# Nanobody substitutions on the strand and loop face of a NusG-like N-terminal domain

The binder covers a face of the target made from the end of a loop, the helix that follows it, and neighbouring strands. Much of this surface is basic, with arginines and lysines spread across it, but acidic side chains sit among them. Between the charges lie small greasy patches and an exposed tryptophan. A binder therefore has to match charge closely and still find places to bury nonpolar side chains.

The target is the NusG-like N-terminal domain-containing protein from Flavobacteriales. The binder is a nanobody, which meets it through three loops, CDR1, CDR2 and CDR3. Structures and outcomes alike were computed with a structural model; they are plausible predictions that no experiment has checked.

Target sequence: MNTKNWFVLHTKPRNELKVTERLSAIGIEVYAPTRLEVRQWSDRSKKVEVPLLPSMVLVHLDEQDTSKVFQVTGVVRYLFEQGKRACISNDEVLAMKCYLENKFNIEVKNLSEGDIINVPLLNQDAKILKLQGKKCMARLQSLGAVVSFQLS

Starting nanobody sequence: DVQLVESGGGLVQPGGSLRLSCAYSGSTFGITTVDWYRQAPGKERELVAGITIRRFGGADSTNYADSVKGRFTISRDSAKNTVYLQMNSLKPEDTAVYYCNADWGLYDEAYDYWGQGTQVTVSS

In silico complex, binder last:
């Protein structure tokens, strides 16, 4: 029986990847989704990591182990919603990974930038940021992550 | 800071194979790209192969110089923090010092790091 859940952990700003590395070193499964941005350099382009969840990482833990994260420098607190630690199901995390890989197609008609839609399988509303042909970028309102998908 | 250590160079006959390793350590969380460059005597340093690292939300992607496509393969072992360059069907023209280069980038910070190089010599 799988008793682990995904919890949302606040980190110090710009510490998302440092905290991820430190938590992984003590055996905690962590998900800190990022995008790559291209920056121009005098002799070549460089790619930089930009966390999709500013000041947050997702940790996969049993309820009894939730306090272990506080051993790690840069951890601030858990996110709480309605009096409980905010929890994301395994299926929702899998869906988030698929959206980051641009593997989902969504049947939504008449989208415009600024529209709010419910993103399938993520149980999240998202605001449309950018439309380019069949590609769409949107910001999840609760988590702040930017996801991408194809329009059917 | 990031440290890069190349290994696996040597002397090999034409048609032979070598596998180069680039082990990276230190503040590796921001490494976005690891590339292999080479420089033959009297020539400018050139890109040989590169790998773009995706820790979450995707697969790594690779690119190759035309002169090595089909002969060289770049790969990564994330558990060992190591990038490999498998070099098959080696030619005398492949003789060079091979350098590992890593781009590091997070938000508005970007740096690059270089290894010291490893010699590959292809001759009879």
């Amino acid at each position: 029986m799988n008793t682990k859940n995904w919890f949302v952990l606040h980190t110090k700003p710009r510490n998302e990847l440092k905290v991820t590395e430190r938590l992984s070193a003590i055996g905690i499964e962590v998900y800190a989704p990022t995008r790559l941005e291209v920056r121009q350099w005098s002799d070549r382009s460089k790619k930089v990591e930009v966390p999709l969840l500013p000041s947050m990482v997702l940790v996969h833990l049993d309820e009894q182990d939730t306090s272990k994260v506080f051993q790690v420098t840069g951890v601030v607190r858990y996110l709480f919603e309605q009096g409980k630690r905010a929890c994301i199901s395994n299926d929702e995390v899998l869906a988030m990974k698929c959206y980051l890989e641009n593997k989902f197609n969504i049947e939504v008609k008449n989208l415009s930038e600024g529209d709010i839609i419910n993103v399938p399988l993520l149980n999240q509303d998202a605001k449309i940021l950018k439309l380019q042909g069949k590609k769409c970028m949107a910001r999840l309102q609760s988590l702040g992550a930017v996801v991408s998908f194809q329009l059917s | 800071d990031v440290q890069l250590v190349e290994s696996g160079g040597g002397l090999v006959q034409p048609g032979g194979s070598l596998r180069l390793s680039c082990a990276y350590s230190g503040s590796t969380f921001g490494i976005t790209t690891v590339d292999w460059y080479r420089q033959a005597p009297g020539k400018e340093r050139e890109l040989v192969a590169g790998i773009t690292i995706r820790r979450f939300g995707g697969a790594d992607s690779t690119n190759y110089a035309d002169s090595v496509k089909g002969r060289f393969t770049i790969s990564r072992d994330s558990a060992k923090n190591t990038v490999y360059l498998q070099m098959n069907s080696l030619k005398p023209e492949d003789t060079a010092v091979y350098y590992c280069n890593a781009d590091w980038g997070l938000y508005d910070e970007a740096y690059d790091y270089w290894g010291q190089g490893t010699q590959v010599t292809v001759s009879s």

Residues are numbered sequentially along each chain. In the starting design, binder Phe29 (CDR1) lay against target Leu17, Lys18 and Glu21, while binder Phe56 (CDR2) covered target Tyr31, Ala32 and Pro33. CDR3 supplied several acids facing target arginines and lysines, and binder Tyr107 at its centre. Each design below was compared with the reference, meaning the best design up to that point. The starting nanobody was the first reference.

## F29D/R54E/D103W

This design changed all three loops. Binder Phe29 rested on target Leu17, Lys18 and Glu21; binder Arg54 (CDR2) lay against target Leu36; and binder Asp103 (CDR3) formed a salt bridge with target Arg44.

The design was far inferior by the score, so the reference stayed. The model gave no dependable placement for the new side chains. Reversing the charge at position 54 may have hurt, since target Glu49 was close enough to pair with neighbouring binder Arg55, but the three effects cannot be separated.

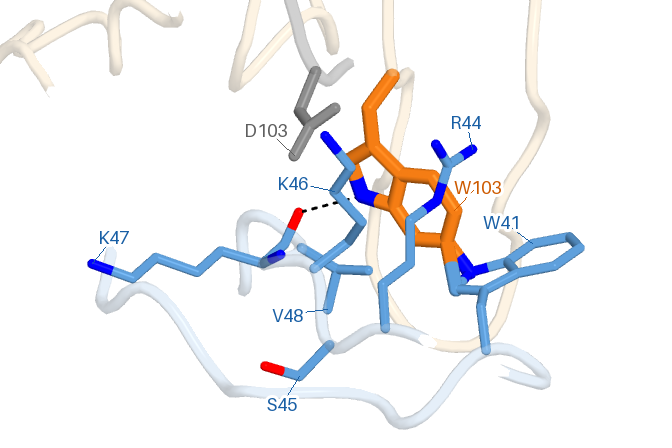
Close-up of D103W, with the old side chain gray, the new one orange, and target residues including Trp41, Arg44 and Lys46 blue. Only one of the repeated predictions is pictured each time, with dashes for its possible hydrogen bonds; the text follows the consensus of the predictions, so the two can differ.

## A110T

Binder Ala110, late in CDR3, sat against target Trp41. The substitution to threonine added bulk and a hydroxyl group.

By the score, this design was inferior to the reference, which was kept. The threonine's contacts could not be assigned with confidence. A likely reason is that the small nonpolar alanine suited the tryptophan better than a larger, polar side chain.

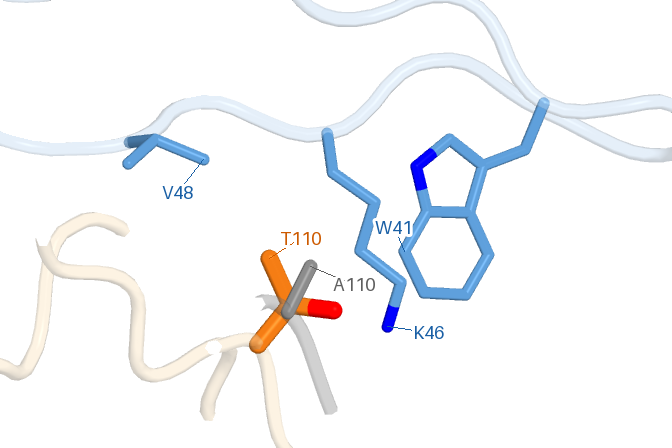
Close-up of A110T beside target Trp41, Lys46 and Val48.

## T52M/Y107T

Binder Thr52 (CDR2) hydrogen-bonded to target Lys47 and lay against it. Binder Tyr107 (CDR3) did more: it covered target Arg14, Val50 and Pro51, hydrogen-bonded to target Glu16, and made backbone hydrogen bonds with target Arg39 and Glu49.

The pair proved far inferior by the score and was not carried forward. Neither new side chain was placed reliably. Methionine's nonpolar side chain probably could not replace the hydrogen bond to Lys47, though the loss of the tyrosine may have mattered as much or more.

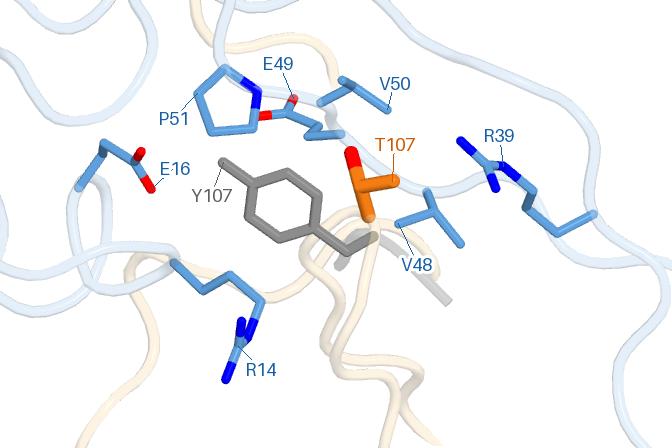
Close-up of Y107T near target Arg14, Glu16, Arg39 and Pro51.

## A110Q

Here binder Ala110, still against target Trp41 in the reference, became glutamine, a longer side chain ending in a polar amide.

The score again placed the design below the reference, as inferior, and the reference was unchanged. No trustworthy contacts were available for the glutamine. As with threonine, extra size and polarity probably fitted poorly beside the tryptophan.

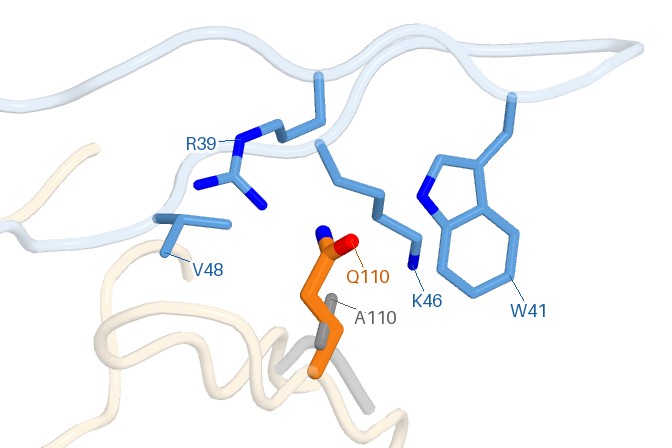
Close-up of A110Q near target Arg39, Trp41, Lys46 and Val48.

## T32S/D108R/A110L

Binder Thr32 (CDR1) touched target Leu36, Lys47, Val48 and Glu49, and its side chain hydrogen-bonded to the backbone of Lys47. Binder Asp108 (CDR3) formed a salt bridge with target Arg14, and binder Ala110 met target Trp41.

This combination was far inferior by the score, leaving the reference in place. The predicted positions of the new side chains were too uncertain to read. The arginine at 108 would be expected to repel target Arg14 where an acid had paired with it, but the other two substitutions may have contributed.

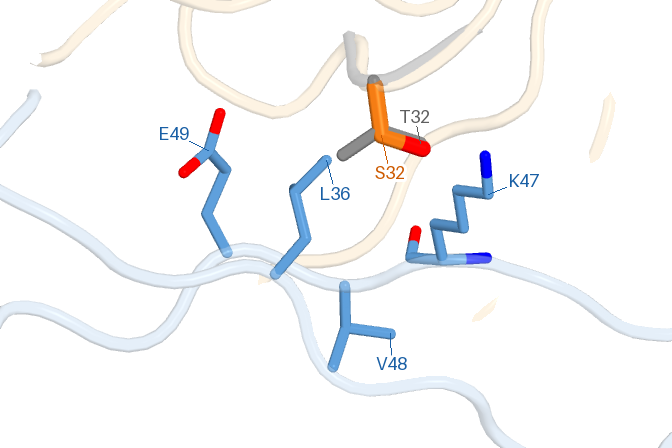
Close-up of T32S, with the variant laid onto the earlier design's pose, near target Leu36, Lys47, Val48 and Glu49.

## R54E/G105V

Binder Arg54 lay against target Leu36. Binder Gly105 (CDR3) paired with target Glu49, backbone to backbone.

Measured against the reference, the design was far inferior by the score and was dropped. The model did not settle how the new residues sat. Valine brings a branched side chain where glycine had none, which may have crowded this close backbone contact; the charge reversal at 54 is an equally open explanation.

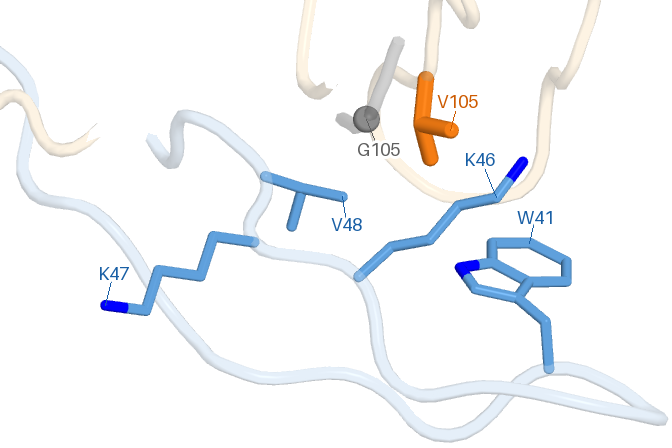
Close-up of G105V near target Trp41, Lys46, Lys47 and Val48.

## T32S/T52I

Both substitutions fell around target Lys47. Binder Thr32 hydrogen-bonded to its backbone and also touched target Leu36, Val48 and Glu49, while binder Thr52 hydrogen-bonded to the lysine and rested on it.

The result was far inferior by the score, and the reference stood. The new contacts remained unresolved. Isoleucine has no side-chain group able to hydrogen-bond with Lys47, a probable cost, although the share due to T32S is unknown.

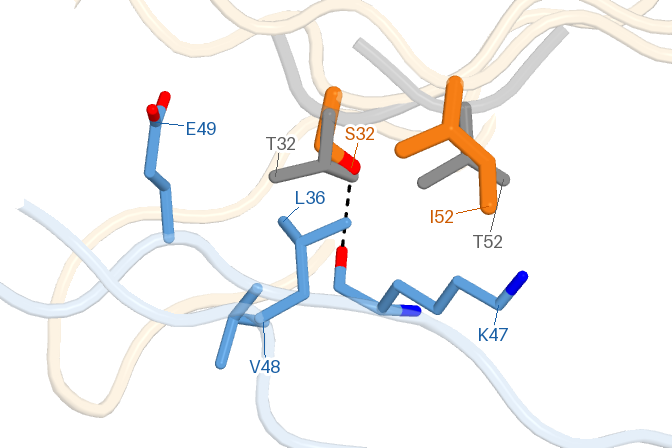
Close-up of T32S and T52I around target Leu36, Lys47, Val48 and Glu49.

## T32E/R54E/G57H

This design placed acids at binder positions 32 and 54 and a histidine at 57. Thr32 had its contacts with target Leu36, Lys47, Val48 and Glu49; Arg54 lay on target Leu36; and Gly57 (CDR2) only grazed target Leu100 and Glu101.

It was far inferior by the score, with no change to the reference. No firm pose emerged for the three new side chains. Added negative charge near target Glu49 was probably unfavorable, but the design does not show which substitution did the damage.

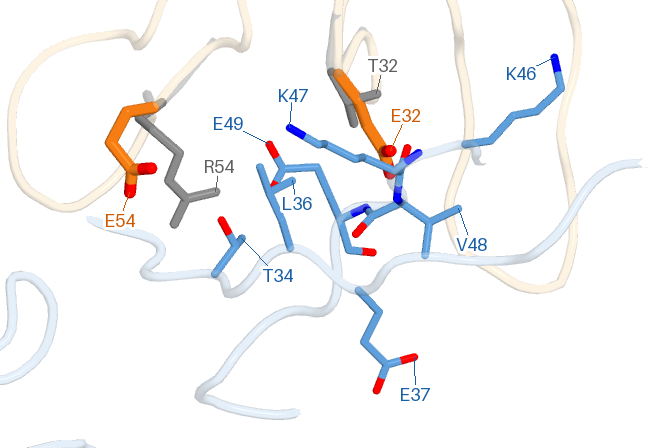
Close-up of T32E and R54E, with the variant laid onto the earlier design's pose, near target Leu36, Lys47 and Glu49.

## F29E/G58R

Binder Phe29 rested on target Leu17, Lys18 and Glu21. Binder Gly58 (CDR2) had only a marginal contact with target Glu101. The substitutions introduced an acid in CDR1 and a base in CDR2.

This design was superior by the score and became the new reference. Glu29 kept the contacts with Leu17, Lys18 and Glu21 and added a backbone hydrogen bond to Glu21, despite the two acids lying close together. Arg58 now lay against Glu101, where its opposite charge probably helped. Elsewhere, binder Tyr111 gained a backbone hydrogen bond to target Lys46, and binder Thr32 lost its contact with Glu49. The gain belongs to the pair, not to either substitution alone.

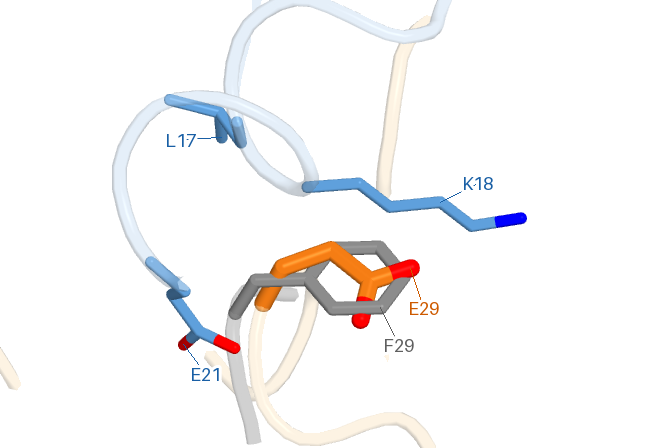
Close-up of F29E near target Leu17, Lys18 and Glu21.

## D112L

Binder Asp112, near the end of CDR3, formed salt bridges with target Arg44 and Lys46 in the new reference. Leucine is of similar size but carries no charge.

The single substitution was far inferior by the score, so the F29E/G58R design remained the reference. The leucine could not be placed confidently. Losing the negative charge opposite two basic residues is the likely reason.

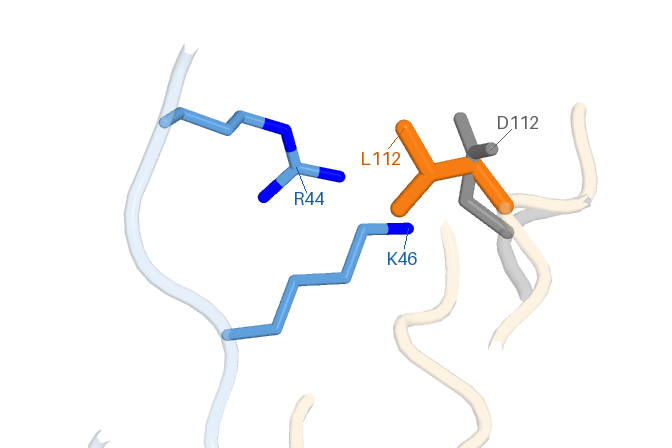
Close-up of D112L, with the variant laid onto the earlier design's pose, near target Arg44 and Lys46.

## F56V

Binder Phe56 (CDR2) covered target Leu17, Thr20, Tyr31 and Ala32. Valine kept the nonpolar character but removed the aromatic ring.

By the score the design was far inferior, and the reference held. Its contacts were not predicted clearly. Valine is probably too small to cover the same patch.

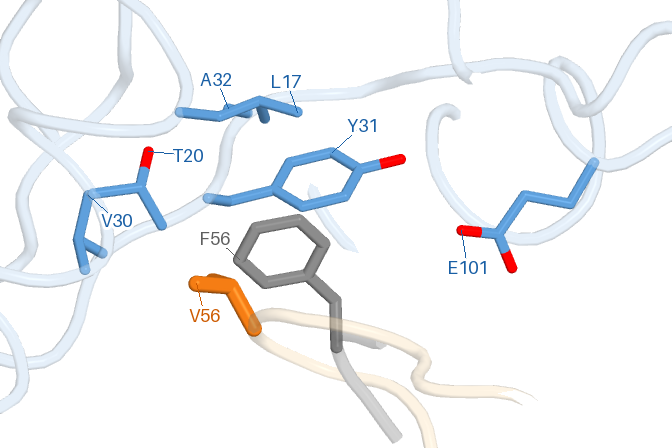
Close-up of F56V near target Leu17, Thr20, Tyr31 and Ala32.

## F56G/L106E/Y111D

Phe56 had the same role as before. Binder Leu106 (CDR3) was buried against target Leu17, Glu49 and Pro51, and binder Tyr111 (CDR3) made a backbone hydrogen bond to target Lys46.

The triple substitution was far inferior by the score and was not kept. The model offered no reliable picture of the new contacts. Glutamate at 106 would replace a nonpolar contact and bring negative charge near target Glu49, a plausible penalty that cannot be separated from the other two changes.

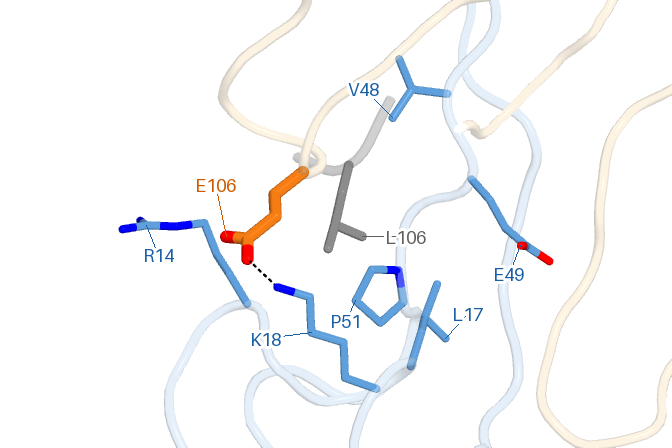
Close-up of L106E near target Leu17, Lys18, Glu49 and Pro51.

## E29F/A110G

One substitution restored the original phenylalanine at binder position 29, where Glu29 touched target Leu17, Lys18 and Glu21 and made a backbone hydrogen bond to Glu21. The other removed the side chain of binder Ala110, which lay on target Trp41.

Against the reference, this design was far inferior by the score, so Glu29 and Ala110 were retained. The new arrangement was uncertain. Glycine has no side chain to set against the tryptophan, which may account for part of the loss; the rest could come from position 29.

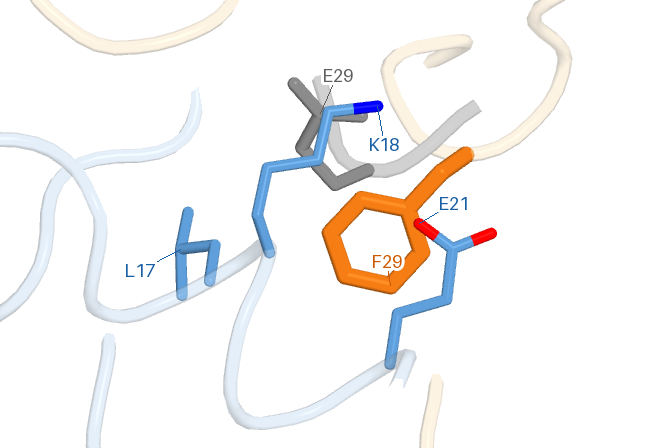
Close-up of E29F near target Leu17, Lys18 and Glu21.

## Y107D/E109D

Binder Tyr107 touched target Arg14, Glu16 and Pro51, hydrogen-bonded to Glu16, and kept its backbone hydrogen bonds with target Arg39 and Glu49. Binder Glu109 (CDR3) was only marginally in contact with target Arg14, Trp41 and Val48.

The design was far inferior by the score, and the reference did not move. Neither aspartate had a dependable pose. In this setting, losing tyrosine's aromatic contact may have been costly, but the shortened acid at 109 could also have contributed.

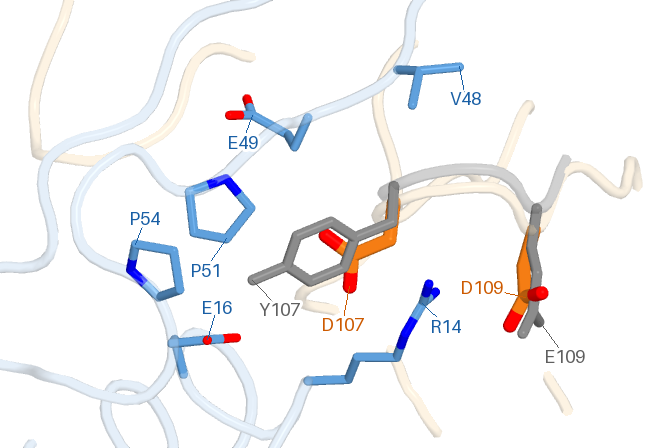
Close-up of Y107D and E109D, with the variant laid onto the earlier design's pose, near target Arg14, Glu16, Glu49 and Pro51.

## D112E

Binder Asp112 still bridged target Arg44 and Lys46. Glutamate kept the negative charge and lengthened the side chain.

This design was superior by the score and replaced the reference. Glu112 kept the salt bridge with Arg44, while the one with Lys46 was no longer seen. Retaining the charge fits the result, but the contacts do not explain why glutamate should surpass aspartate.

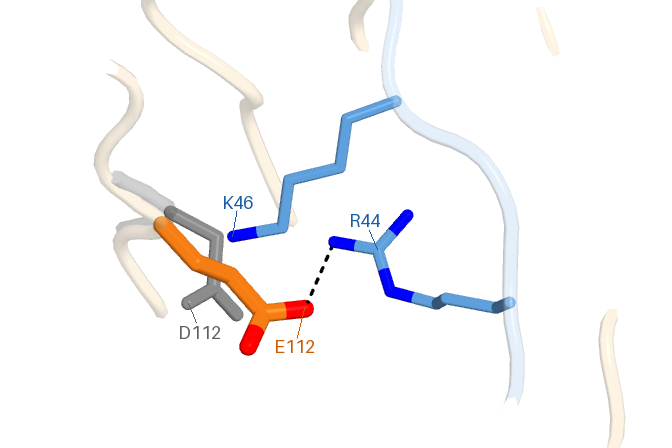
Close-up of D112E near target Arg44 and Lys46.

## R55M/D103S/Y107D

Binder Arg55 (CDR2) formed a salt bridge with target Glu49. Binder Asp103 paired with target Arg44 and touched Lys46. Binder Tyr107 held its contacts with target Arg14, Glu16 and Pro51, along with its hydrogen bonds to Glu16, Arg39 and Glu49.

The combination was superior by the score and became the reference. Met55 lay against target Leu17 and Glu49 and made a backbone hydrogen bond to Glu49, whose salt bridge passed to binder Arg54. Ser103 barely reached Lys46. Asp107 moved onto target Arg14, Asn15, Leu17 and Lys18; its side chain hydrogen-bonded to the backbone of Leu17 and Lys18, and its backbone bonds to Arg39 and Glu49 survived.

Nearby, binder Leu106 gained contact with Lys18. Binder Glu29 exchanged its contacts with Leu17 and Lys18 for a hydrogen bond to target Ser24, and no longer crowded Glu21. The new polar contacts of Asp107 may have offset the lost tyrosine, even with target Glu16 close by, but no single substitution can claim the gain.

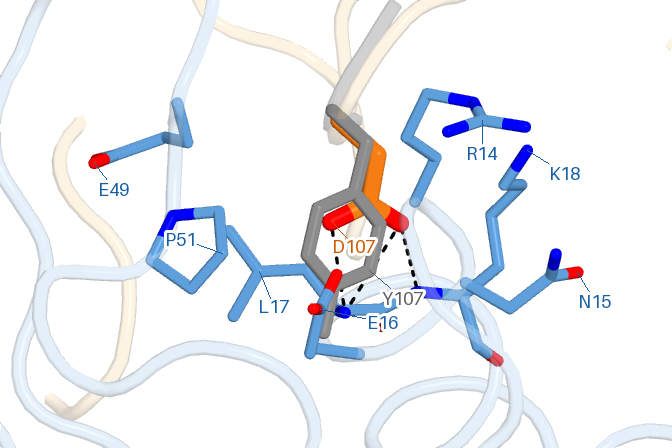
Close-up of Y107D, with the old binder laid onto the new pose, near target Arg14, Glu16, Leu17 and Lys18.

## D108L

Binder Asp108 (CDR3) touched target Arg14 and formed salt bridges with both Arg14 and Lys18. Leucine removed the charge.

Scoring put this design far inferior to the reference, which was retained. The leucine's position was not resolved. A nonpolar side chain cannot form those salt bridges, the probable source of the loss.

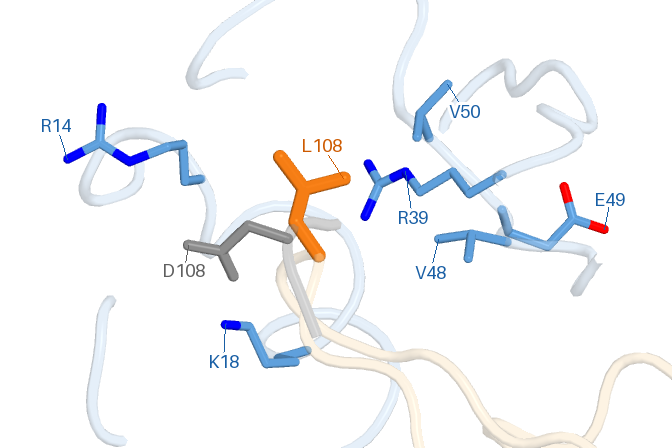
Close-up of D108L, with the variant laid onto the earlier design's pose, near target Arg14, Lys18 and Arg39.

## E29L/R54H

Binder Glu29 hydrogen-bonded to target Ser24. Binder Arg54 lay on target Leu36 and formed a salt bridge with target Glu49.

The pair was far inferior by the score and was rejected. Its new contacts were left unclear. Both substitutions weakened polar or charged character that the reference used, a likely reason, though their separate costs are unknown.

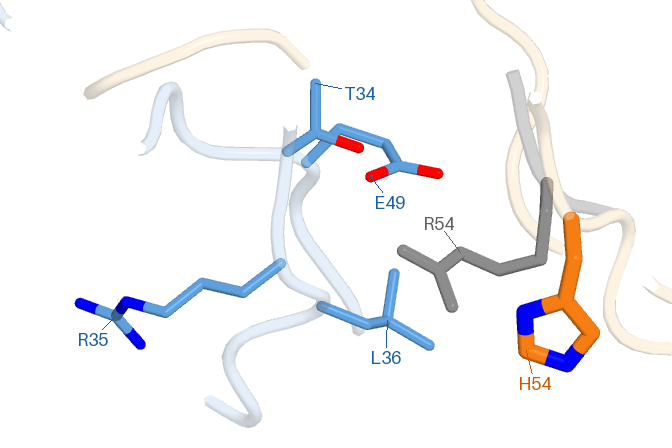
Close-up of R54H, with the variant laid onto the earlier design's pose, near target Leu36 and Glu49.

## The final design

The best design overall was the one reached with R55M/D103S/Y107D, which also carried F29E, G58R and D112E. It was far superior to the starting nanobody by the score, and its interface was predicted with confidence.

Final nanobody sequence: DVQLVESGGGLVQPGGSLRLSCAYSGSTEGITTVDWYRQAPGKERELVAGITIRMFGRADSTNYADSVKGRFTISRDSAKNTVYLQMNSLKPEDTAVYYCNASWGLDDEAYEYWGQGTQVTVSS

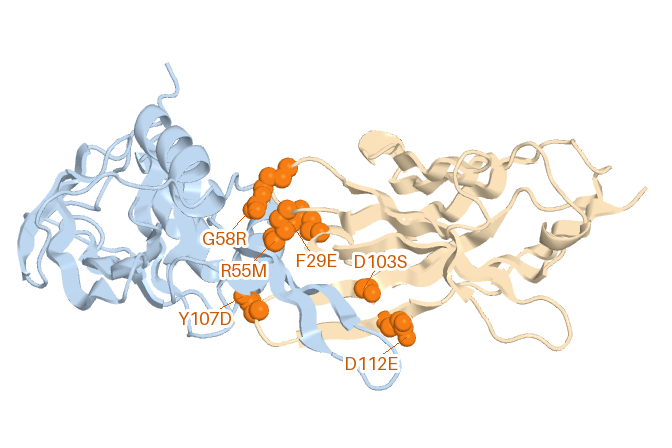
The whole final complex, with the target pale blue, the binder pale orange, and side chains that differ from the start shown as orange spheres.

## What this target wants from a binder

The predictions most clearly favor acids in CDR3 against the target's basic surface. Position 108 should keep its aspartate facing target Arg14 and Lys18: leucine alone was far inferior. Position 112 also needs a negative charge near target Arg44 and Lys46. Glutamate was preferred to aspartate there, and leucine did badly.

Two nonpolar positions also stand out. Position 56 favors a large aromatic side chain over target Tyr31 and Ala32, since even valine was a large step down. Position 110 favors alanine beside target Trp41; threonine and glutamine were each inferior alone, while leucine and glycine were tested only in company.

Other lessons are less certain. Glu29 and Arg58 arrived together, so their individual value is unknown, but a base at 58 suits target Glu101. Arg54 is worth keeping near target Leu36 and Glu49, as every design that replaced it failed to advance, always alongside other changes. The same caution applies to Thr32 and Thr52 around target Lys47, to Gly105 beside Glu49, and to Leu106 in its nonpolar contact.

Position 107 depends on context. Aspartate accompanied a large loss when paired with E109D, yet was part of a superior design with R55M and D103S after D112E was in place. It is best treated as part of that set. The same design shows that the salt bridges of Arg55 and Asp103 could be given up together when other contacts changed.

Overall, the predictions favor keeping acids opposite the target's arginines and lysines, bases near Glu49 and Glu101, and a bulky aromatic over Tyr31. They advise against removing charge at 108 or 112, shrinking Phe56, or enlarging Ala110 with polar side chains.